Biochemist: How does a binder cover exposed leucine and methionine side chains while satisfying the polar and charged groups around them? That is the problem at this site on an HPr-family phosphocarrier from Cardiobacteriaceae.

The target sequence is: MQEKNLTLNNPSGLHARPAKDFVQLAKGFEANVTIVKDGNEYNGKSLMKLLQAGLSKGDQLVLKTDGADEADALEKLADYITNLAE

The starting minibinder, 69 residues long, is: SEEDEAEFDKAFAEMTEALKNGDDAKAQKVVDGTKNKEVKDMLQLIYDKTMRGKALSPEAGRARIRWLD

Here is the predicted structure of the unmutated complex.
Amino acid sequence: MQEKNLTLNNPSGLHARPAKDFVQLAKGFEANVTIVKDGNEYNGKSLMKLLQAGLSKGDQLVLKTDGADEADALEKLADYITNLAE
Amino acid sequence: SEEDEAEFDKAFAEMTEALKNGDDAKAQKVVDGTKNKEVKDMLQLIYDKTMRGKALSPEAGRARIRWLD
Repeated sequence: MQEKNLTLNNPSGLHARPAKDFVQLAKGFEANVTIVKDGNEYNGKSLMKLLQAGLSKGDQLVLKTDGADEADALEKLADYITNLAE
Repeated sequence: SEEDEAEFDKAFAEMTEALKNGDDAKAQKVVDGTKNKEVKDMLQLIYDKTMRGKALSPEAGRARIRWLD
């Protein structure tokens, strides 16, 4: 299991379009993907759960990956979040 | 469940397309037609937030719709 602390810096946070893109990217990995916000865990492969989390600009989260490809999953998914422009 | 996720994905896409087109009545019909309680409750919450934004101002309404896109 690997994890990384991230902060959302983009104006709209993880709104519906990037949330959908994140989920699609996450589903390409075998590893379990979990986002933790304020002590609550959200399935990173579930659009409904991610939108429920309400990830906004300035929010701090922990990205967790657990599985055979956990290192690649963490790198790629963390890069996606870090590089959000809008 | 996987079936709950697929139901949400489809209904959310239909609801948000209607909201983007200004067809609030059609969006509400998508919510009303959703049978799974958890999915329906989430869709209703999103719909209600969008309507509250529109009631506050045209700009707040547009911001909510951009968030859904």

Structural biologist: The structures and binding effects are all computed, and none of these binders has been made or assayed. Initially, binder helix 1 offers E5 to target S46, F8 to target L47, M48 and L51, and F12 to target A16 and L51. On helix 3, E38 forms a salt bridge with target K49, and M42 lies against target M48 and Q52. On helix 4, W67 meets target H15 and L51 and shares a backbone hydrogen bond with target A16.

Biochemist: What does F12->Y do in binder helix 1?

Structural biologist: Predicted affinity is lower. Phenylalanine rests on target A16 and L51, nonpolar neighbours that may suit an added hydroxyl poorly. That is only an inference, since this candidate cannot be placed reliably.

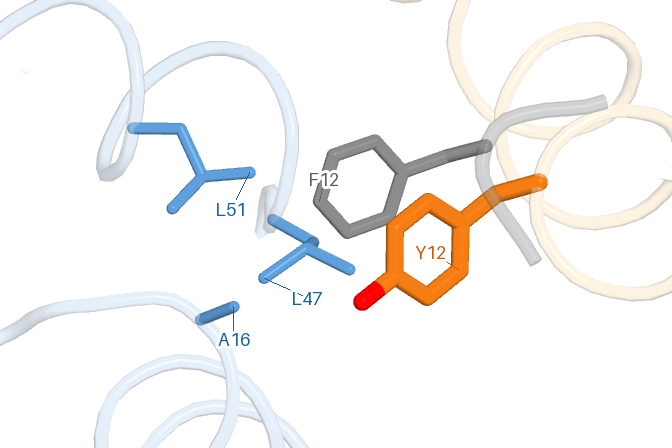
F12->Y near target A16, L47 and L51, with the old side chain gray, the new one orange and target residues blue. Here and below, any dashes link polar atoms that lie close in one sampled model; the text counts only contacts that most of the models share.

Biochemist: And D9->V, on the same helix?

Structural biologist: It is predicted to stabilize the complex, so this candidate becomes the parent, the design on which further substitutions are made. Aspartate only grazes target L47, and valine has no lasting contact, but binder E5 gains hydrogen bonds to the backbone of target L47 and M48. Removing a nearby negative charge may help E5 settle.

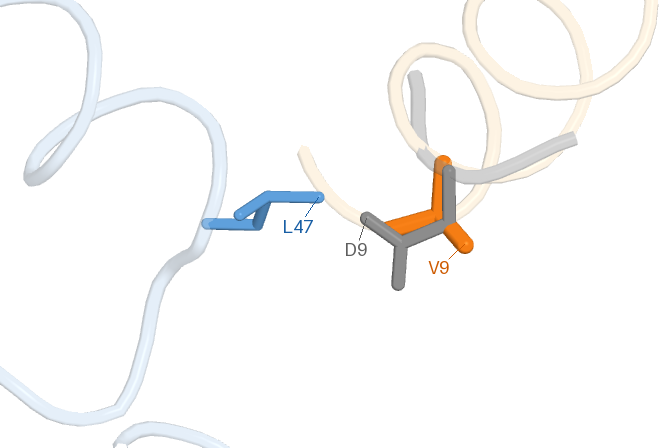
D9->V beside target L47.

Biochemist: What about E5->W + V39->F, in helices 1 and 3?

Structural biologist: That is a far poorer predicted binder, with no dependable pose. Tryptophan cannot reproduce the glutamate's hydrogen bonds, and phenylalanine may crowd target M48, which valine just brushes. Their effects cannot be separated.

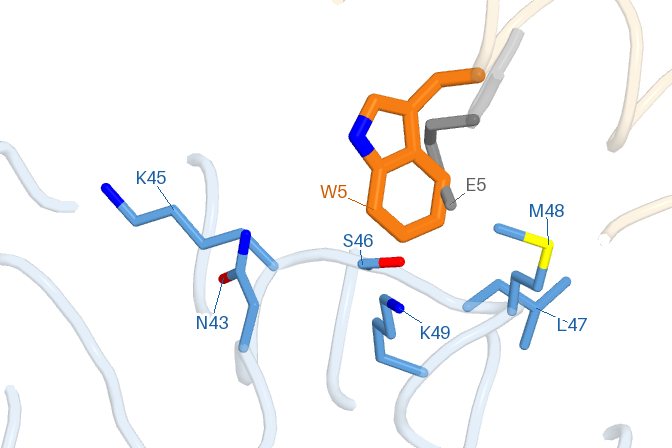
E5->W, overlaid on the parent's pose, near target S46, L47 and M48.

Biochemist: How does L68->M fare in helix 4?

Structural biologist: Predicted affinity drops. A glancing contact shifts from target A16 to R17, and binder W67 loses its contact with target L51, so the cost may be indirect.

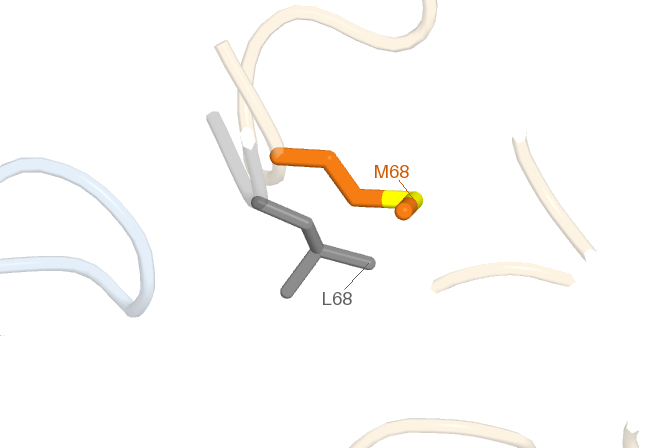
L68->M, with the parent overlaid on the new pose and no target residue near enough to draw.

Biochemist: What happens with F8->Y?

Structural biologist: It is predicted to destabilize the complex. The ring keeps target M48 and L51 but loses L47, and binder M42 comes off target L51. Although binder W67 gains contacts with target S12, G54 and L55, a more polar ring seems to fit the hydrophobic patch less well.

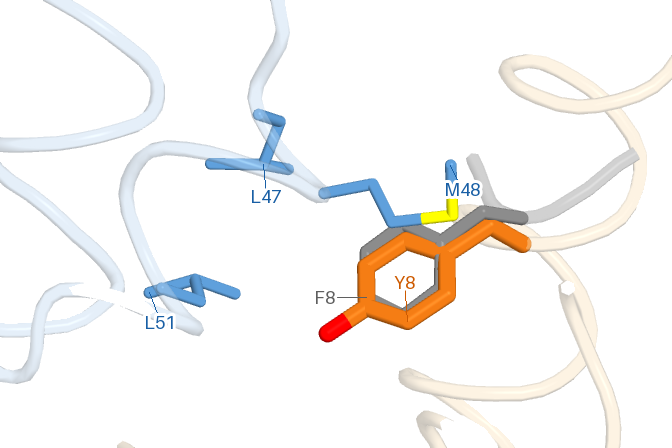
F8->Y with target L47, M48 and L51.

Biochemist: And D69->Q, at the binder's tail?

Structural biologist: Predicted affinity is essentially unchanged, and the parent stays. Aspartate skims target R17 and glutamine skims A16 and R17, suggesting that this charge contributes little.

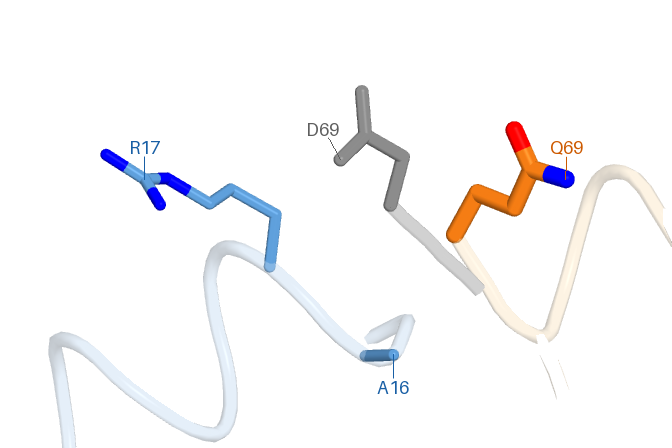
D69->Q near target A16 and R17.

Biochemist: What does E5->M give?

Structural biologist: A poorer predicted binder, with an uncertain pose. Methionine has similar reach but lacks the carboxylate that accepts hydrogen bonds from target S46 and the backbone of L47 and M48, which probably explains the loss.

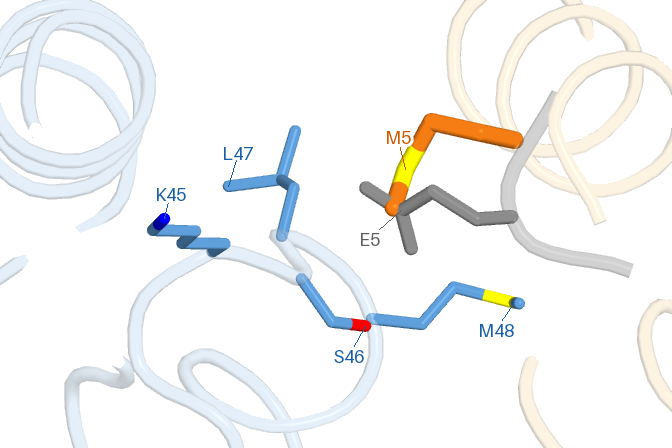
E5->M with target K45, S46, L47 and M48.

Biochemist: How about W67->V + D69->W?

Structural biologist: Together they lower predicted affinity. Valine contacts target H15 but lacks the original tryptophan's contact with L51 and backbone bond to A16. The new tryptophan only grazes target H15 and L51, apparently too little to compensate, though neither substitution is isolated.

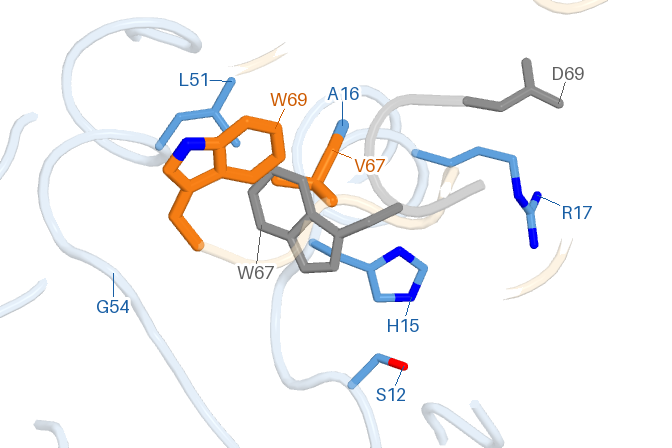
W67->V + D69->W around target H15, A16, R17 and L51.

Biochemist: What about V39->M in helix 3?

Structural biologist: Predicted affinity falls. Methionine sits more fully against target M48 than valine does, but binder E5 loses its bond to that residue's backbone, and binder W67 leaves target L51. The longer side chain may nudge the interface out of register.

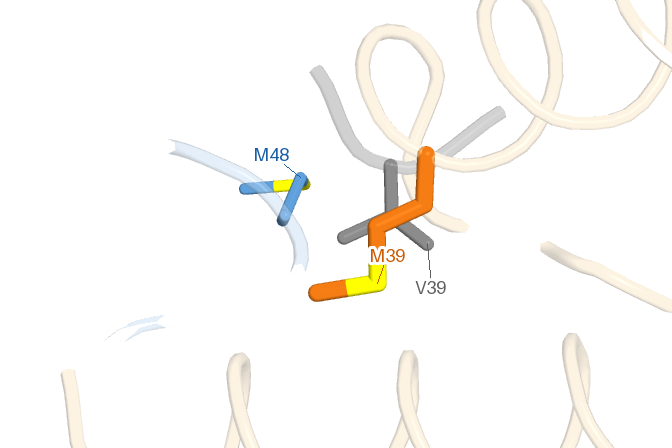
V39->M beside target M48.

Biochemist: And F8->V?

Structural biologist: This candidate is a poorer predicted binder and has no trustworthy pose. Valine is probably too short to span target L47, M48 and L51 as the phenyl ring does.

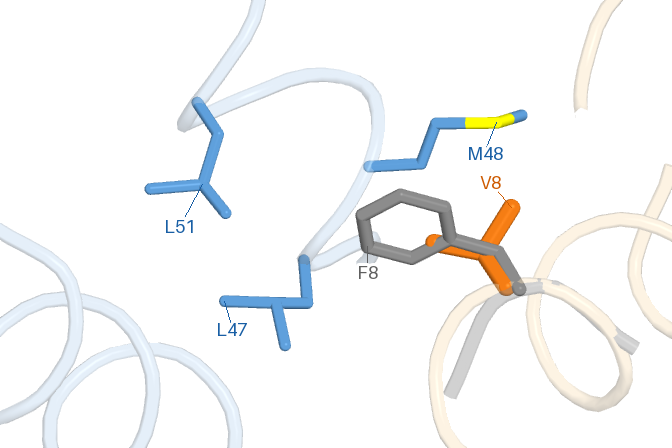
F8->V, overlaid on the parent's pose, with target L47, M48 and L51.

Biochemist: What comes of E5->I + F8->M?

Structural biologist: Predicted affinity is much lower, and the placement is unresolved. The pair removes both the carboxylate facing target S46 and the ring covering target L47, M48 and L51, so either loss or both could be responsible.

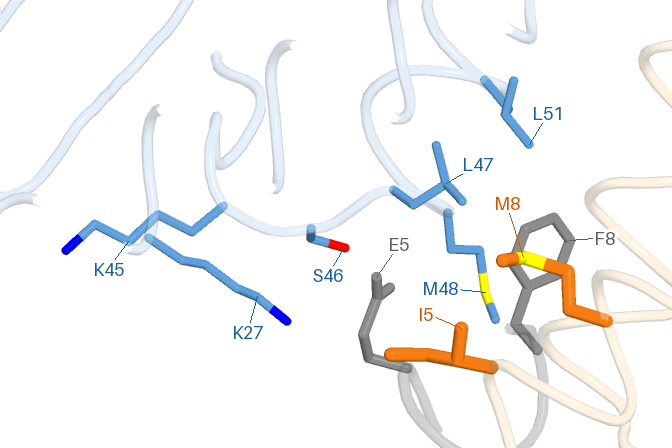
E5->I + F8->M near target S46, L47, M48 and L51.

Biochemist: How does V39->L compare with the parent?

Structural biologist: It is predicted to destabilize the complex. Leucine presses against target M48, and binder E5 and W67 gain some contacts. However, E5 loses its bond to the target M48 backbone, binder F8 leaves target L47, and binder M42 leaves target L51. As with methionine, extra bulk here seems to disturb contacts elsewhere.

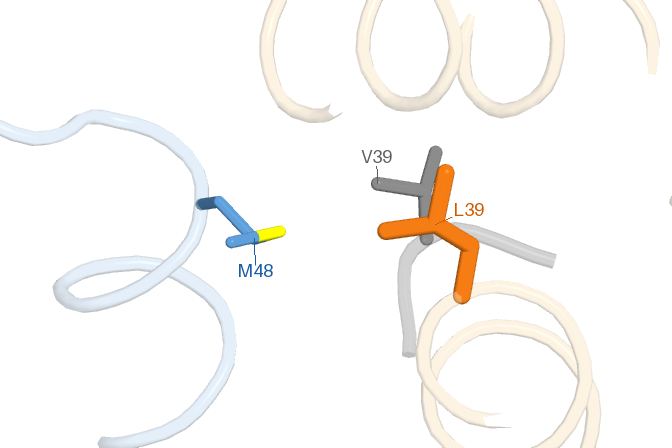
V39->L beside target M48.

Biochemist: And E5->I + D69->W?

Structural biologist: The result is a much poorer predicted binder that cannot be positioned with confidence. Isoleucine cannot make the glutamate's side-chain hydrogen bonds, whereas binder D69 hardly reaches target R17. I suspect the loss of E5, but this pair does not isolate it.

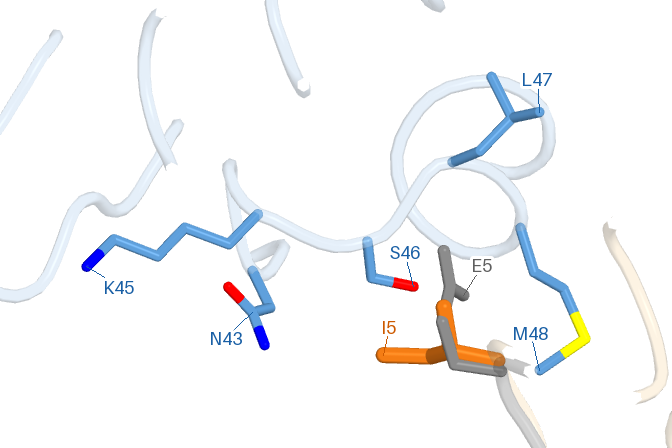
E5->I, overlaid on the parent's pose, near target S46, L47 and M48.

Biochemist: What does M42->I do in helix 3?

Structural biologist: Predicted affinity is much higher, and this becomes the parent. Methionine lies against target L51 and Q52 in the outgoing parent, while isoleucine meets M48 and Q52. Binder I46 now covers target L51, and binder W67 adds a hydrogen bond to the target S12 backbone and contact with G54. The shorter, branched side chain may let the surfaces fit more closely.

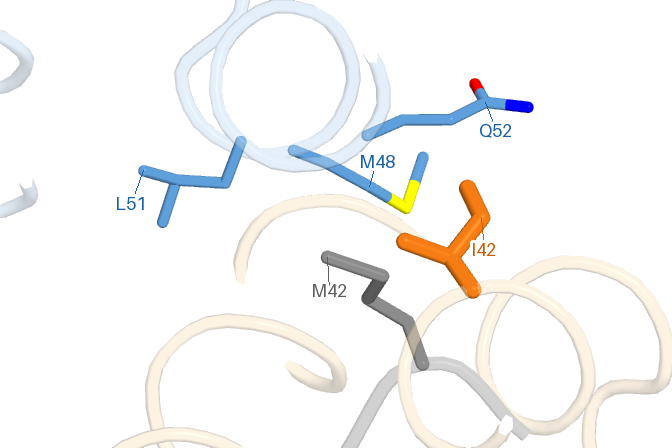
M42->I with target M48, L51 and Q52.

Biochemist: What about F12->L + I46->L, in binder helices 1 and 3?

Structural biologist: The pair is predicted to stabilize the complex, and both carry forward into the new parent. Binder L12 only brushes target L51, where phenylalanine covers A16 and L51, and binder L46 keeps the contact with L51. Binder W67 loses a hydrogen bond to target L55, and binder D69 loses those to target H15 and R17. These contacts do not explain the gain, and neither substitution can take sole credit.

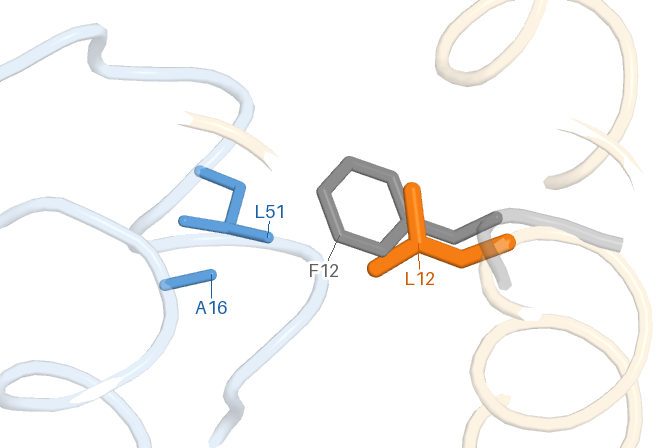
F12->L near target A16 and L51.

Biochemist: How does F8->S + E38->A fare?

Structural biologist: Predicted affinity falls sharply. Serine retains target M48 but loses L47 and L51, while alanine gives up the salt bridge to target K49. Binder E5 also loses its bond to target S46. New contacts from binder L12 and L43 apparently cannot offset the combined loss of nonpolar surface and charge pairing.

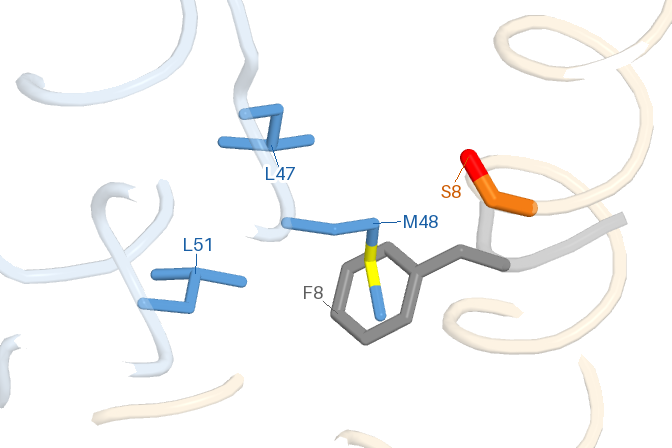
F8->S with target L47, M48 and L51.

Biochemist: And L68->Y?

Structural biologist: It is predicted to destabilize the complex greatly. Either side chain merely grazes target A16, but binder W67 loses target H15 and its bond to S12, and binder V39 leaves target M48. Binder R66 gains a backbone hydrogen bond to target H15 and a salt bridge with target E86, which suggests that helix 4 shifts at the expense of W67.

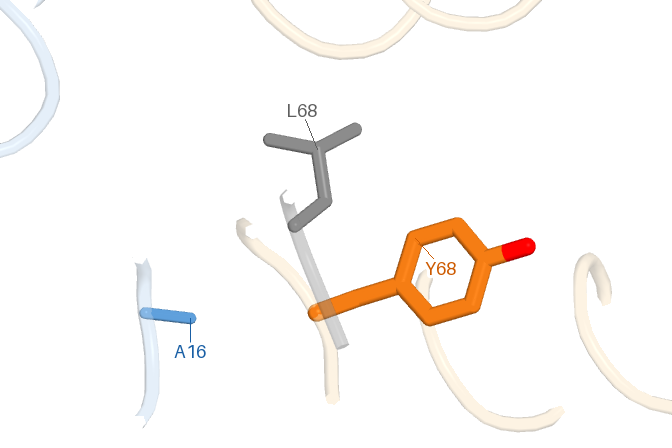
L68->Y beside target A16.

Biochemist: Which design comes out best overall?

Structural biologist: The one carrying D9->V + F12->L + M42->I + I46->L, a far better predicted binder than the start, with a confidently modelled interface.

Its sequence is: SEEDEAEFVKALAEMTEALKNGDDAKAQKVVDGTKNKEVKDILQLLYDKTMRGKALSPEAGRARIRWLD

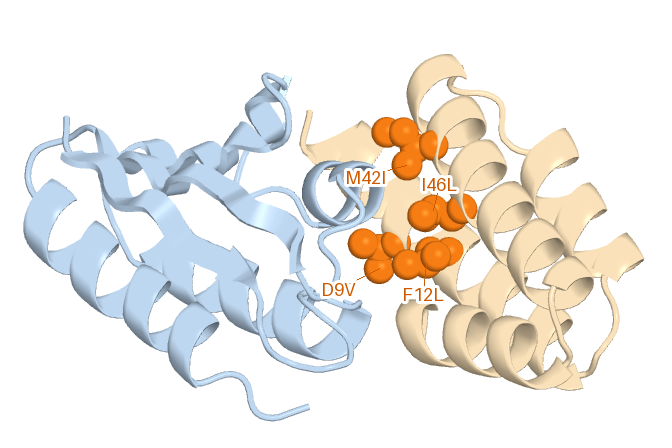
The whole final complex, with the target pale blue, the binder pale orange and side chains that differ from the start as orange spheres.

Biochemist: So what does this target want from a binder?

Structural biologist: The predictions favor a closely fitted nonpolar centre with polar anchors around it. On helix 1, that means glutamate at position 5 for target S46 and the adjoining backbone, phenylalanine at 8 across target L47, M48 and L51, and valine rather than aspartate at 9.

On helix 3, they favor a compact valine at 39 and isoleucine at 42 against target M48. Binder L45 and L46 cover target Q52 and L51, respectively, and binder E38 pairs with target K49, though their individual contributions are not isolated. Leucines at binder positions 12 and 46 are favored as a pair. On helix 4, W67 spans target H15, L51 and G54, with leucine preferred beside it at 68.

The predictions argue against replacing the binder's carboxylate at 5 with a hydrophobic group, shrinking the ring at 8, placing tyrosine at 8 or 12, enlarging 39, or putting methionine or tyrosine at 68. A new contact appears to be worth little here if it displaces the existing anchors.